Scientist: The target is a winged helix-turn-helix transcriptional regulator from Halorussus: MTDATKPITDHVLLDVLGDSPRTRILTVLIDHPDTEFDAERLADYAGVNADTVNVHVSELESWGVVNRSDDDIRTNKDSDAVEAFADAEWELTEYLASKEDVGEVDDDMNPINP

The starting nanobody, numbered sequentially along its chain, is: QVQLQESGGGLVQAGGSLRLSCAASGIIISGLYLAWYRQTPGKQRERIAIIFSGGSIRYVDSVKGRFTISRDDAKNTMYLQMNSLIPEDTAVYYCNLIEFQGGGYSNFWGRGTQVTVSS

A model of the two together, with the target as the first chain:
């Protein structure tokens, strides 16, 4: 199955951290911890200019978030920081689920316990 | 209009298995956040499994290794395979979808399906 990927557009981490090339690249790496990227593929996933990817990846690598081997870029799954970002996504999506009422209060949706 | 319909709940003996389904209509599940929650009487509803929008999957520790969340985009349906069930798994199980819409979010819930695990 071909992985025809649109660049990320709406994401809880971008909403919270701000939408920038660095946060887009980080978000892609958090969401695709098992994917091997080259710079162009990562740029496509993140929706950023390929020219800027290596700068941001170098910085993330300096913090231990990314592992690089030749042209291969992948998430460092052993990093406590990576796990903390994944935990943040987990908690933020839980907050969103708990914040809104269970659907609209129409006759098919019982407000007492959805 | 969005509707979520859970099915597959019921009574099962400890050690048994059940497969829950959540069929969605009025919304395409591909690319959404998909989750299963459960609630026992007198307790807060808890999320037990999620498929994130990028496709990665996460579970709470109490079900890890026993439950498997999955989806079939062609059938627009999410599943929860529940193995090695124990009485503590007794709860109403709910499916949840979160859809992102340019600067906002929409939250959708099913009505729930009862799972009862007898000892």

Colleague: Every structure and change in binding described here is predicted rather than measured.

Scientist: Would Gly54→Tyr + Arg58→Asn be a step backward for this binder?

Colleague: Yes, predicted binding worsens, so the starting design remains the incumbent. In the binder's CDR2, Gly54 only grazes the target, whereas tyrosine hydrogen-bonds to target Asp31 and Glu89. Asn58 still rests on target Trp90, but gives up arginine's salt bridge to target Asp87 and hydrogen bond to the Ala86 backbone. Losing a positive charge against this acidic surface may outweigh the new bonds.

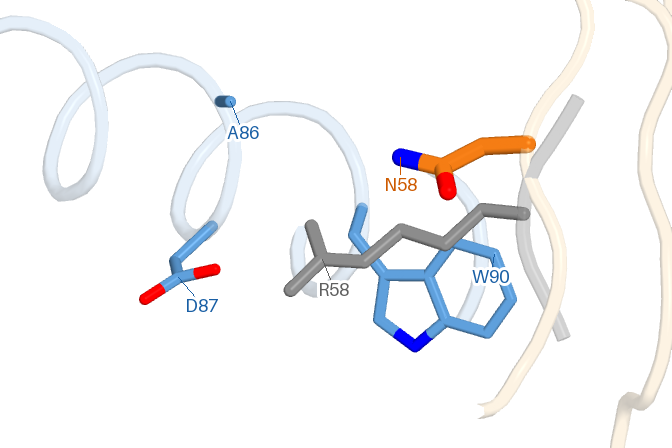
Arg58→Asn, with the old side chain gray, the new one orange, and target Ala86, Asp87 and Trp90 blue. Here and below, any dashes link polar atoms that lie close in one sampled model; a bond that most other predictions lack is treated as absent in the text.

Scientist: How does Tyr33→Lys + Asn107→Arg compare with the incumbent in affinity?

Colleague: It is predicted to fall far short. Tyr33, in CDR1, normally hydrogen-bonds to target Glu89 and leans on Thr93, while Asn107, in CDR3, bonds to the target backbone at Leu96 and Ala97. This design cannot be placed reliably, so its contacts are unknown, but added positive charge alone seems insufficient.

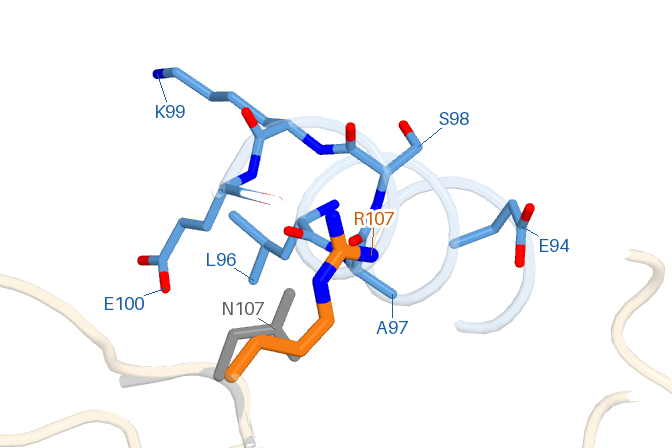
Asn107→Arg, overlaid on the incumbent's pose, near target Leu96, Ala97 and Glu100.

Scientist: Say we put Phe52→His + Tyr105→Val into the binder. Gain, loss, or no real change?

Colleague: No real change is predicted, and the incumbent stays. Phe52 lies against target Glu89 and Trp90; in a shifted pose, histidine instead hydrogen-bonds to target Asp31 and the Asp10 backbone. Val105 keeps tyrosine's contact with target Leu96 but has no hydroxyl for Asp15. The gains and losses may cancel.

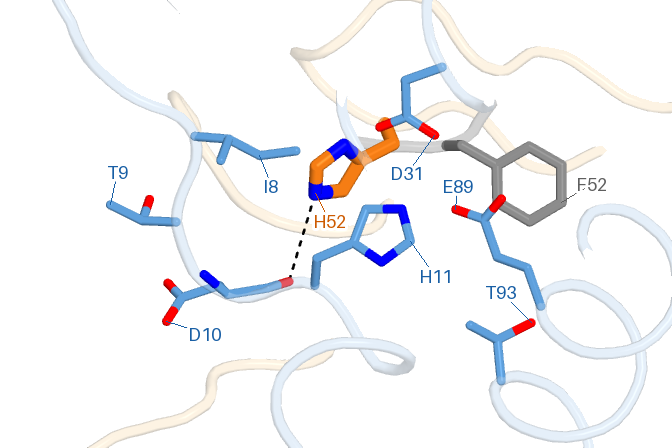
Phe52→His among target Asp10, His11, Asp31 and Glu89.

Scientist: Does Phe52→Asn + Arg58→Lys make this a better binder?

Colleague: No, a worse one in the prediction. Asn52 hydrogen-bonds to target Asp31 and Glu89, and Lys58 forms salt bridges with target Glu83 and Asp87. However, target Trp90 loses contact with binder positions 52 and 60, and binder Tyr37 lets go of target Glu94. Extra polar contacts may be poor compensation for uncovering a large aromatic side chain.

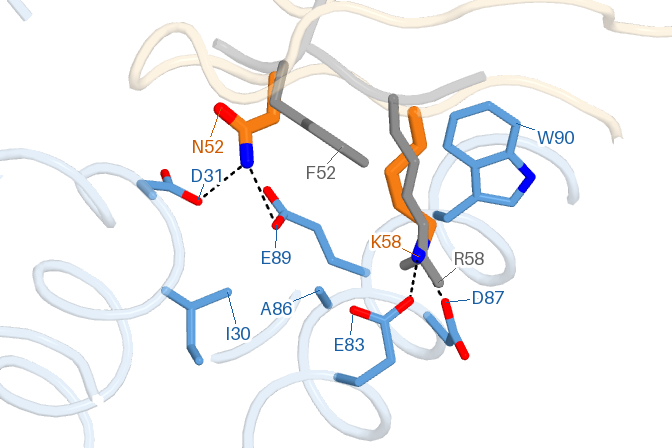
Phe52→Asn + Arg58→Lys, with target Asp31, Glu83, Asp87, Glu89 and Trp90.

Scientist: Would Tyr33→Ile + Gly54→Ile set the binder back?

Colleague: Yes, modelled binding weakens. Ile54 reaches target Ile8 and Asp31, but Ile33 cannot make tyrosine's hydrogen bond to target Glu89 and scarcely meets Thr93. The binder also shifts. The missing tyrosine is one plausible cause, and added bulk at 54 is another.

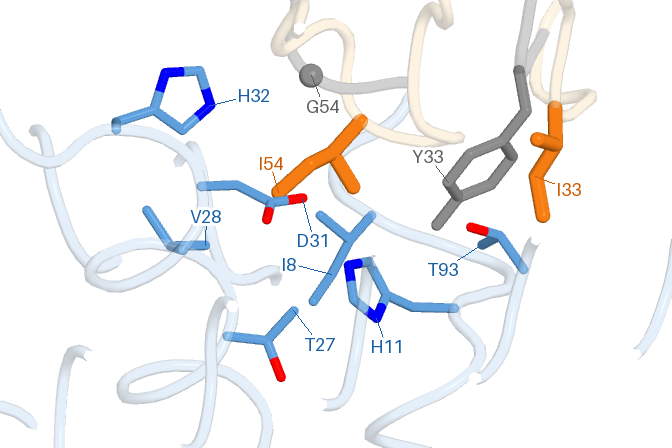
Tyr33→Ile + Gly54→Ile near target Ile8, Asp31 and Thr93.

Scientist: How does Ile28→Thr + Ile50→Leu measure up against the incumbent?

Colleague: It outperforms it in predicted affinity and becomes the new incumbent. Binder position 28 has no lasting target contact before or after, and Leu50, in CDR2, sits against target Trp90 as isoleucine does. The pose adjusts, with binder Ser53 gaining hydrogen bonds to target His11 and Asp31 while a few other contacts lapse. Leucine's different branching may seat the binder better, though neither replacement can be credited alone.

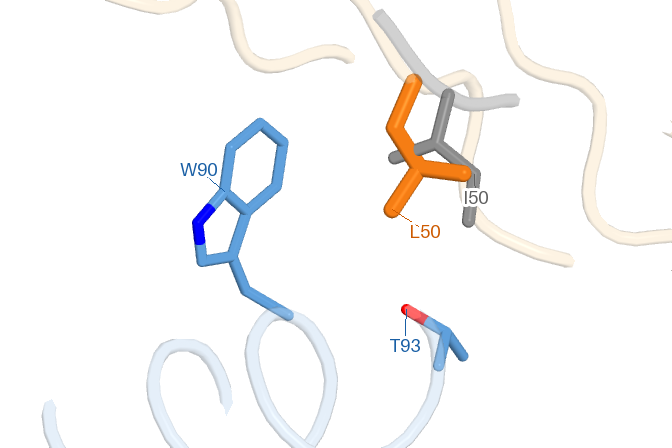
Ile50→Leu beside target Trp90 and Thr93.

Scientist: Suppose we add Tyr33→Phe + Phe52→Tyr. Gain, loss, or no real change?

Colleague: A predicted loss, so neither is kept. In effect, a hydroxyl moves between two binder rings. Phe33 still touches the target but forfeits hydrogen bonds to its His11 and Glu89. Tyr52 bonds to the backbone of target Ala86 but leaves Trp90, and binder Arg58 loses a salt bridge to target Glu83. The hydroxyl appears more useful at 33.

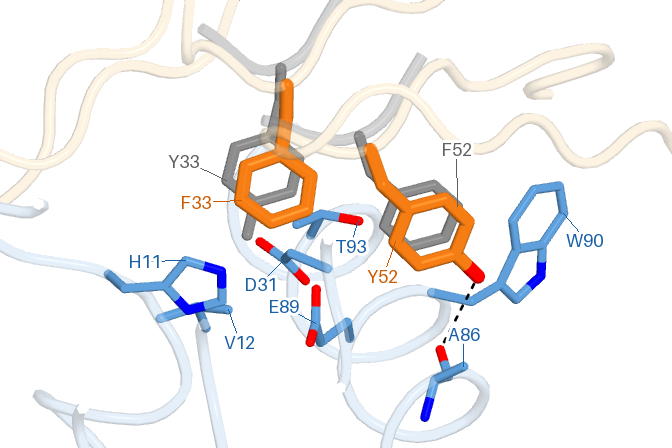
Tyr33→Phe + Phe52→Tyr, with target His11, Ala86, Glu89 and Trp90.

Scientist: Does Leu50→Arg + Gly104→Asp improve the binder?

Colleague: No, it is expected to bind far worse. Arg50 still meets target Trp90, but the pose moves and the binder's framework Arg47 loses its bond to that residue's backbone. Gly104 skims target Asp15, whereas aspartate finds no stable partner. Charge in a hydrophobic contact and repulsion from the acidic target could both contribute.

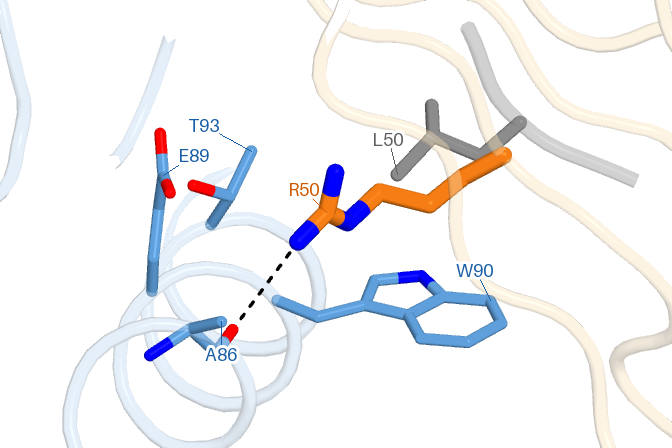
Leu50→Arg near target Glu89, Trp90 and Thr93.

Scientist: Would Gly54→Leu + Asn107→Thr be a step backward?

Colleague: Yes, computed binding worsens. Leu54 reaches much more of the target than glycine, touching Ile8, His11, Asp31 and His32, yet its binder neighbor Ser53 loses both hydrogen bonds. Thr107 stays against target Ala97 without asparagine's bond to the backbone. Filling space seems not to repay the disrupted bonds.

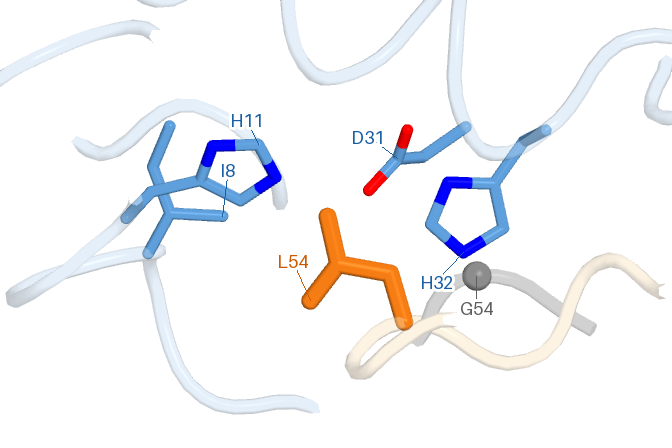
Gly54→Leu among target Ile8, His11, Asp31 and His32.

Scientist: Where does Gly54→Tyr + Ile98→Gln stand relative to the incumbent?

Colleague: Far below it in predicted affinity. Ile98, in CDR3, nestles against Thr93, Leu96 and Ala97 on a target helix; glutamine trades that for a hydrogen bond to the Thr93 backbone. Tyr54 touches target Asp31, and binder Ser53 again loses its bonds. A polar amide probably suits that largely nonpolar helical patch poorly, though the tyrosine may share the blame.

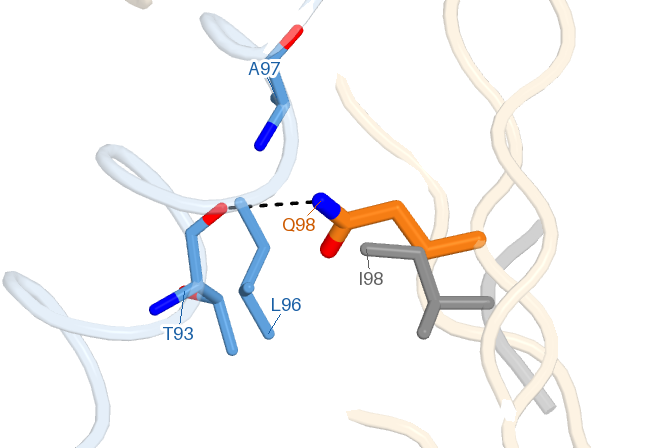
Ile98→Gln facing target Thr93, Leu96 and Ala97.

Scientist: Say we introduce Leu50→Ala + Asn107→Asp. Does binding rise, fall or hold?

Colleague: It is predicted to fall sharply. Ala50 still touches target Trp90, with less surface to offer than leucine. Asp107 loses the bond to target Ala97 and brings a negative charge near target Glu100, which likely repels it. In the altered pose, binder Tyr33 also loses its bonds to target His11 and Glu89.

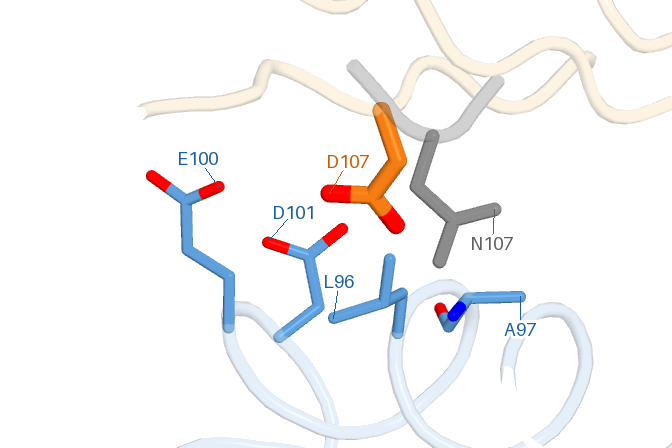
Asn107→Asp near target Ala97, Glu100 and Asp101.

Scientist: Does Phe100→His + Asn107→Ser make a better binder?

Colleague: No, predicted binding is about the same, and the incumbent stands. Binder Phe100 lies across target Asp10, His11, Val12 and Leu96; histidine exchanges most of that for hydrogen bonds to target Asp10 and Asp15. Ser107 contacts target Glu100 instead of Ala97. Polar contacts may be an adequate substitute for the phenyl ring's packing.

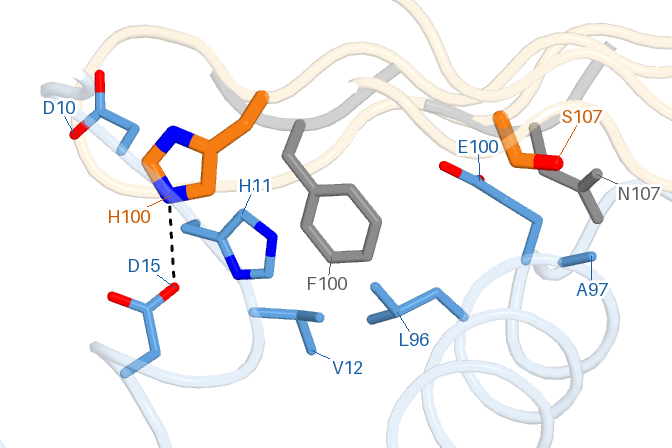
Phe100→His + Asn107→Ser, with target Asp10, Asp15, Ala97 and Glu100.

Scientist: Would Tyr59→Asn + Ile98→Arg be a setback?

Colleague: Yes, a large one in predicted binding. No dependable pose emerges, so only the old contacts offer clues. Tyr59 merely brushes target Trp90, whereas Ile98 covers target Thr93, Leu96 and Ala97. I suspect that long, charged arginine fits this patch badly, consistent with the glutamine design.

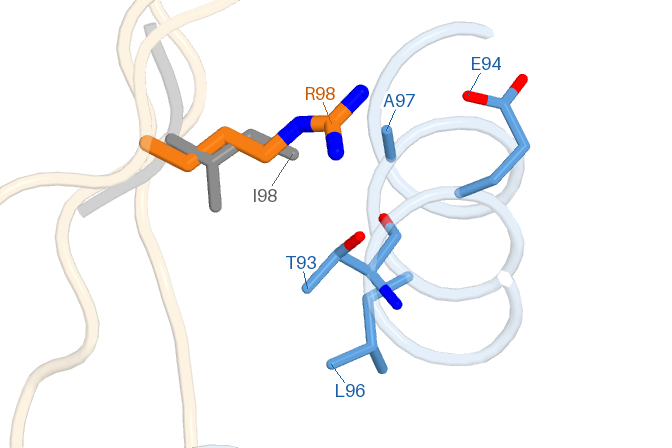
Ile98→Arg beside target Thr93, Glu94, Leu96 and Ala97.

Scientist: How does Phe100→Val + Gly104→Thr compare with the incumbent?

Colleague: Its predicted affinity is higher, and both replacements carry forward. The smaller Val100 keeps contact with target His11 but covers less than phenylalanine. Thr104 has no steady partner, where glycine just reaches target Asp15. Elsewhere, binder Ser56 now meets target Pro33. These contacts do not clearly explain the gain.

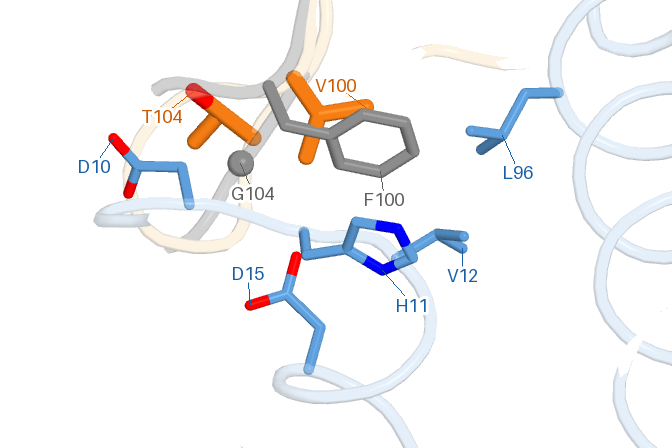
Phe100→Val + Gly104→Thr near target Asp10, His11, Val12 and Asp15.

Scientist: Say we build in Leu34→Val + Ser53→Leu. Gain, loss, or no real change?

Colleague: A predicted gain, making this design the incumbent. Leu53 replaces serine's hydrogen bonds to target His11 and Asp31 with packing against His11, and binder Tyr33 also loses its bond to that histidine. Hydrogen bonds must compete with water, so a nonpolar contact could be worth more here. Binder position 34 makes no consistent target contact either way, but might contribute indirectly.

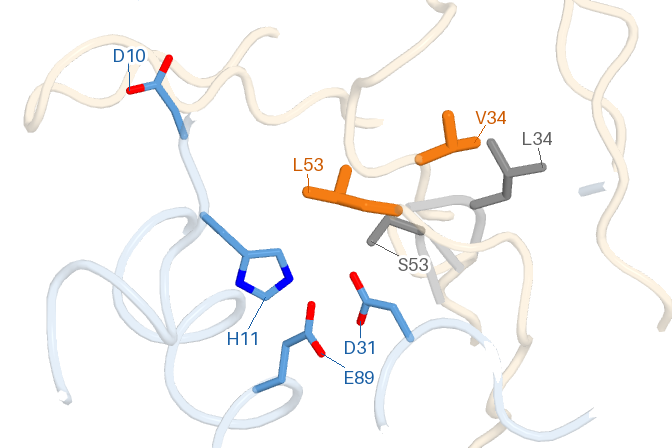
Leu34→Val + Ser53→Leu, with target His11, Asp31 and Glu89.

Scientist: Does Val100→Ser + Gly102→Pro strengthen binding?

Colleague: No, it is much the same in the prediction, so neither is adopted. Ser100 largely gives up valine's contacts with target Asp10 and His11. Proline, which has no backbone NH, loses glycine's hydrogen bond to target Asp10. As the pose shifts, binder Tyr105 gains packing and a hydrogen bond at target Val12, which may compensate.

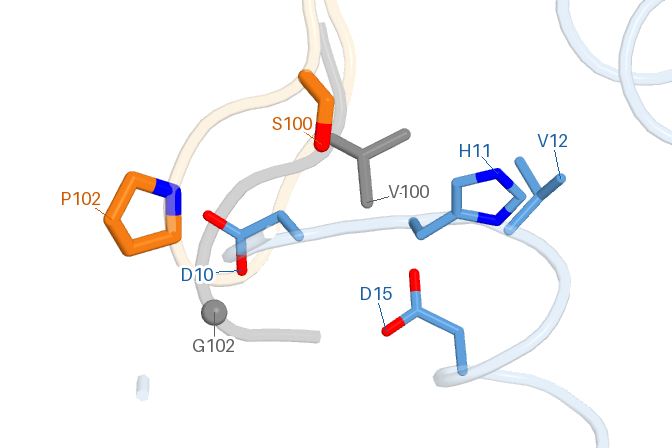
Val100→Ser + Gly102→Pro beside target Asp10, His11 and Val12.

Scientist: Would Gly55→Leu + Asn107→Ser be a step backward?

Colleague: Yes, modelled binding is far worse. Ser107 loses asparagine's current bond to the backbone of target Glu100 and hardly reaches Ala97. Gly55 only skirts target Asp31; leucine meets target His32, and in the new pose binder Phe52 leaves target Glu89 and Trp90 while binder Leu53 leaves target His11. Since Ser107 is tolerated in an earlier design, a displaced CDR2 seems the likelier cause, though the backgrounds differ.

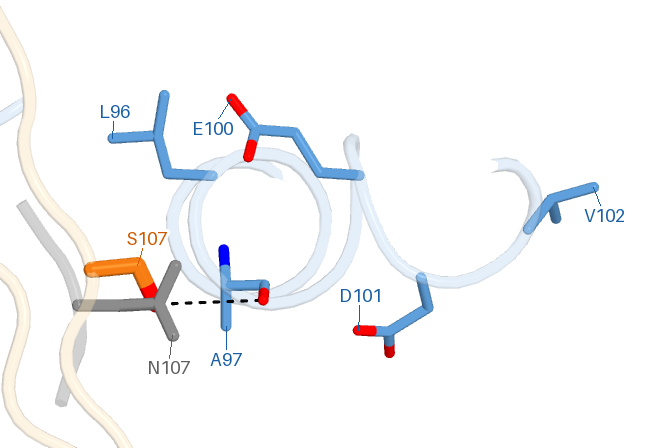
Asn107→Ser near target Leu96, Ala97 and Glu100.

Scientist: Which design is best overall?

Colleague: The one carrying Ile28→Thr + Leu34→Val + Ile50→Leu + Ser53→Leu + Phe100→Val + Gly104→Thr. It is predicted to bind far better than the start, with a confidently modelled interface. Its sequence is: QVQLQESGGGLVQAGGSLRLSCAASGITISGLYVAWYRQTPGKQRERIALIFLGGSIRYVDSVKGRFTISRDDAKNTMYLQMNSLIPEDTAVYYCNLIEVQGGTYSNFWGRGTQVTVSS

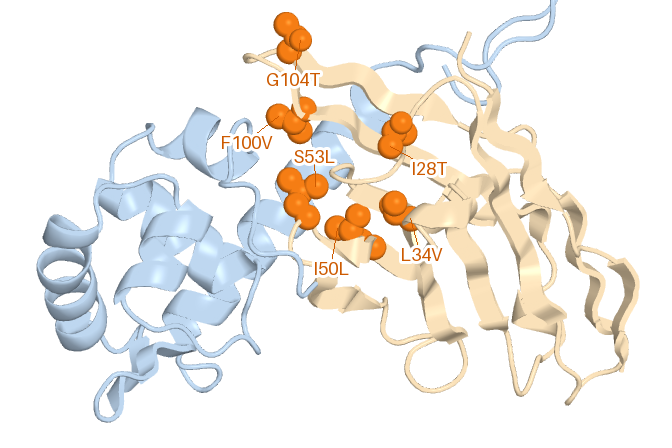
The final complex, with the target pale blue, the binder pale orange, and side chains that differ from the start as orange spheres.

Scientist: What does this target want from a binder?

Colleague: The predictions favor hydrophobic cover for target Trp90, from binder Leu50, Phe52 and Val60, and a nonpolar side chain like Ile98 against target Thr93, Leu96 and Ala97. Around these, they favor well-placed partners for the target's acids: binder Arg47 and Tyr37 for Glu94, binder Arg58 for Glu83 and Asp87, and binder Tyr33 for Glu89. Neutral Asn107 suits the target's backbone, leucine at 53 fits against target His11, and binder position 100 accepts varied side chains.

They disfavor polar or charged residues at binder position 98, arginine or alanine at 50, aspartate at 107, replacing Tyr33, and bulk at Gly54 or Gly55. Because the replacements come in pairs, each preference is an inference. Overall, the predictions favor preserving the contacts along the target's Trp90 helix over collecting extra ones nearby.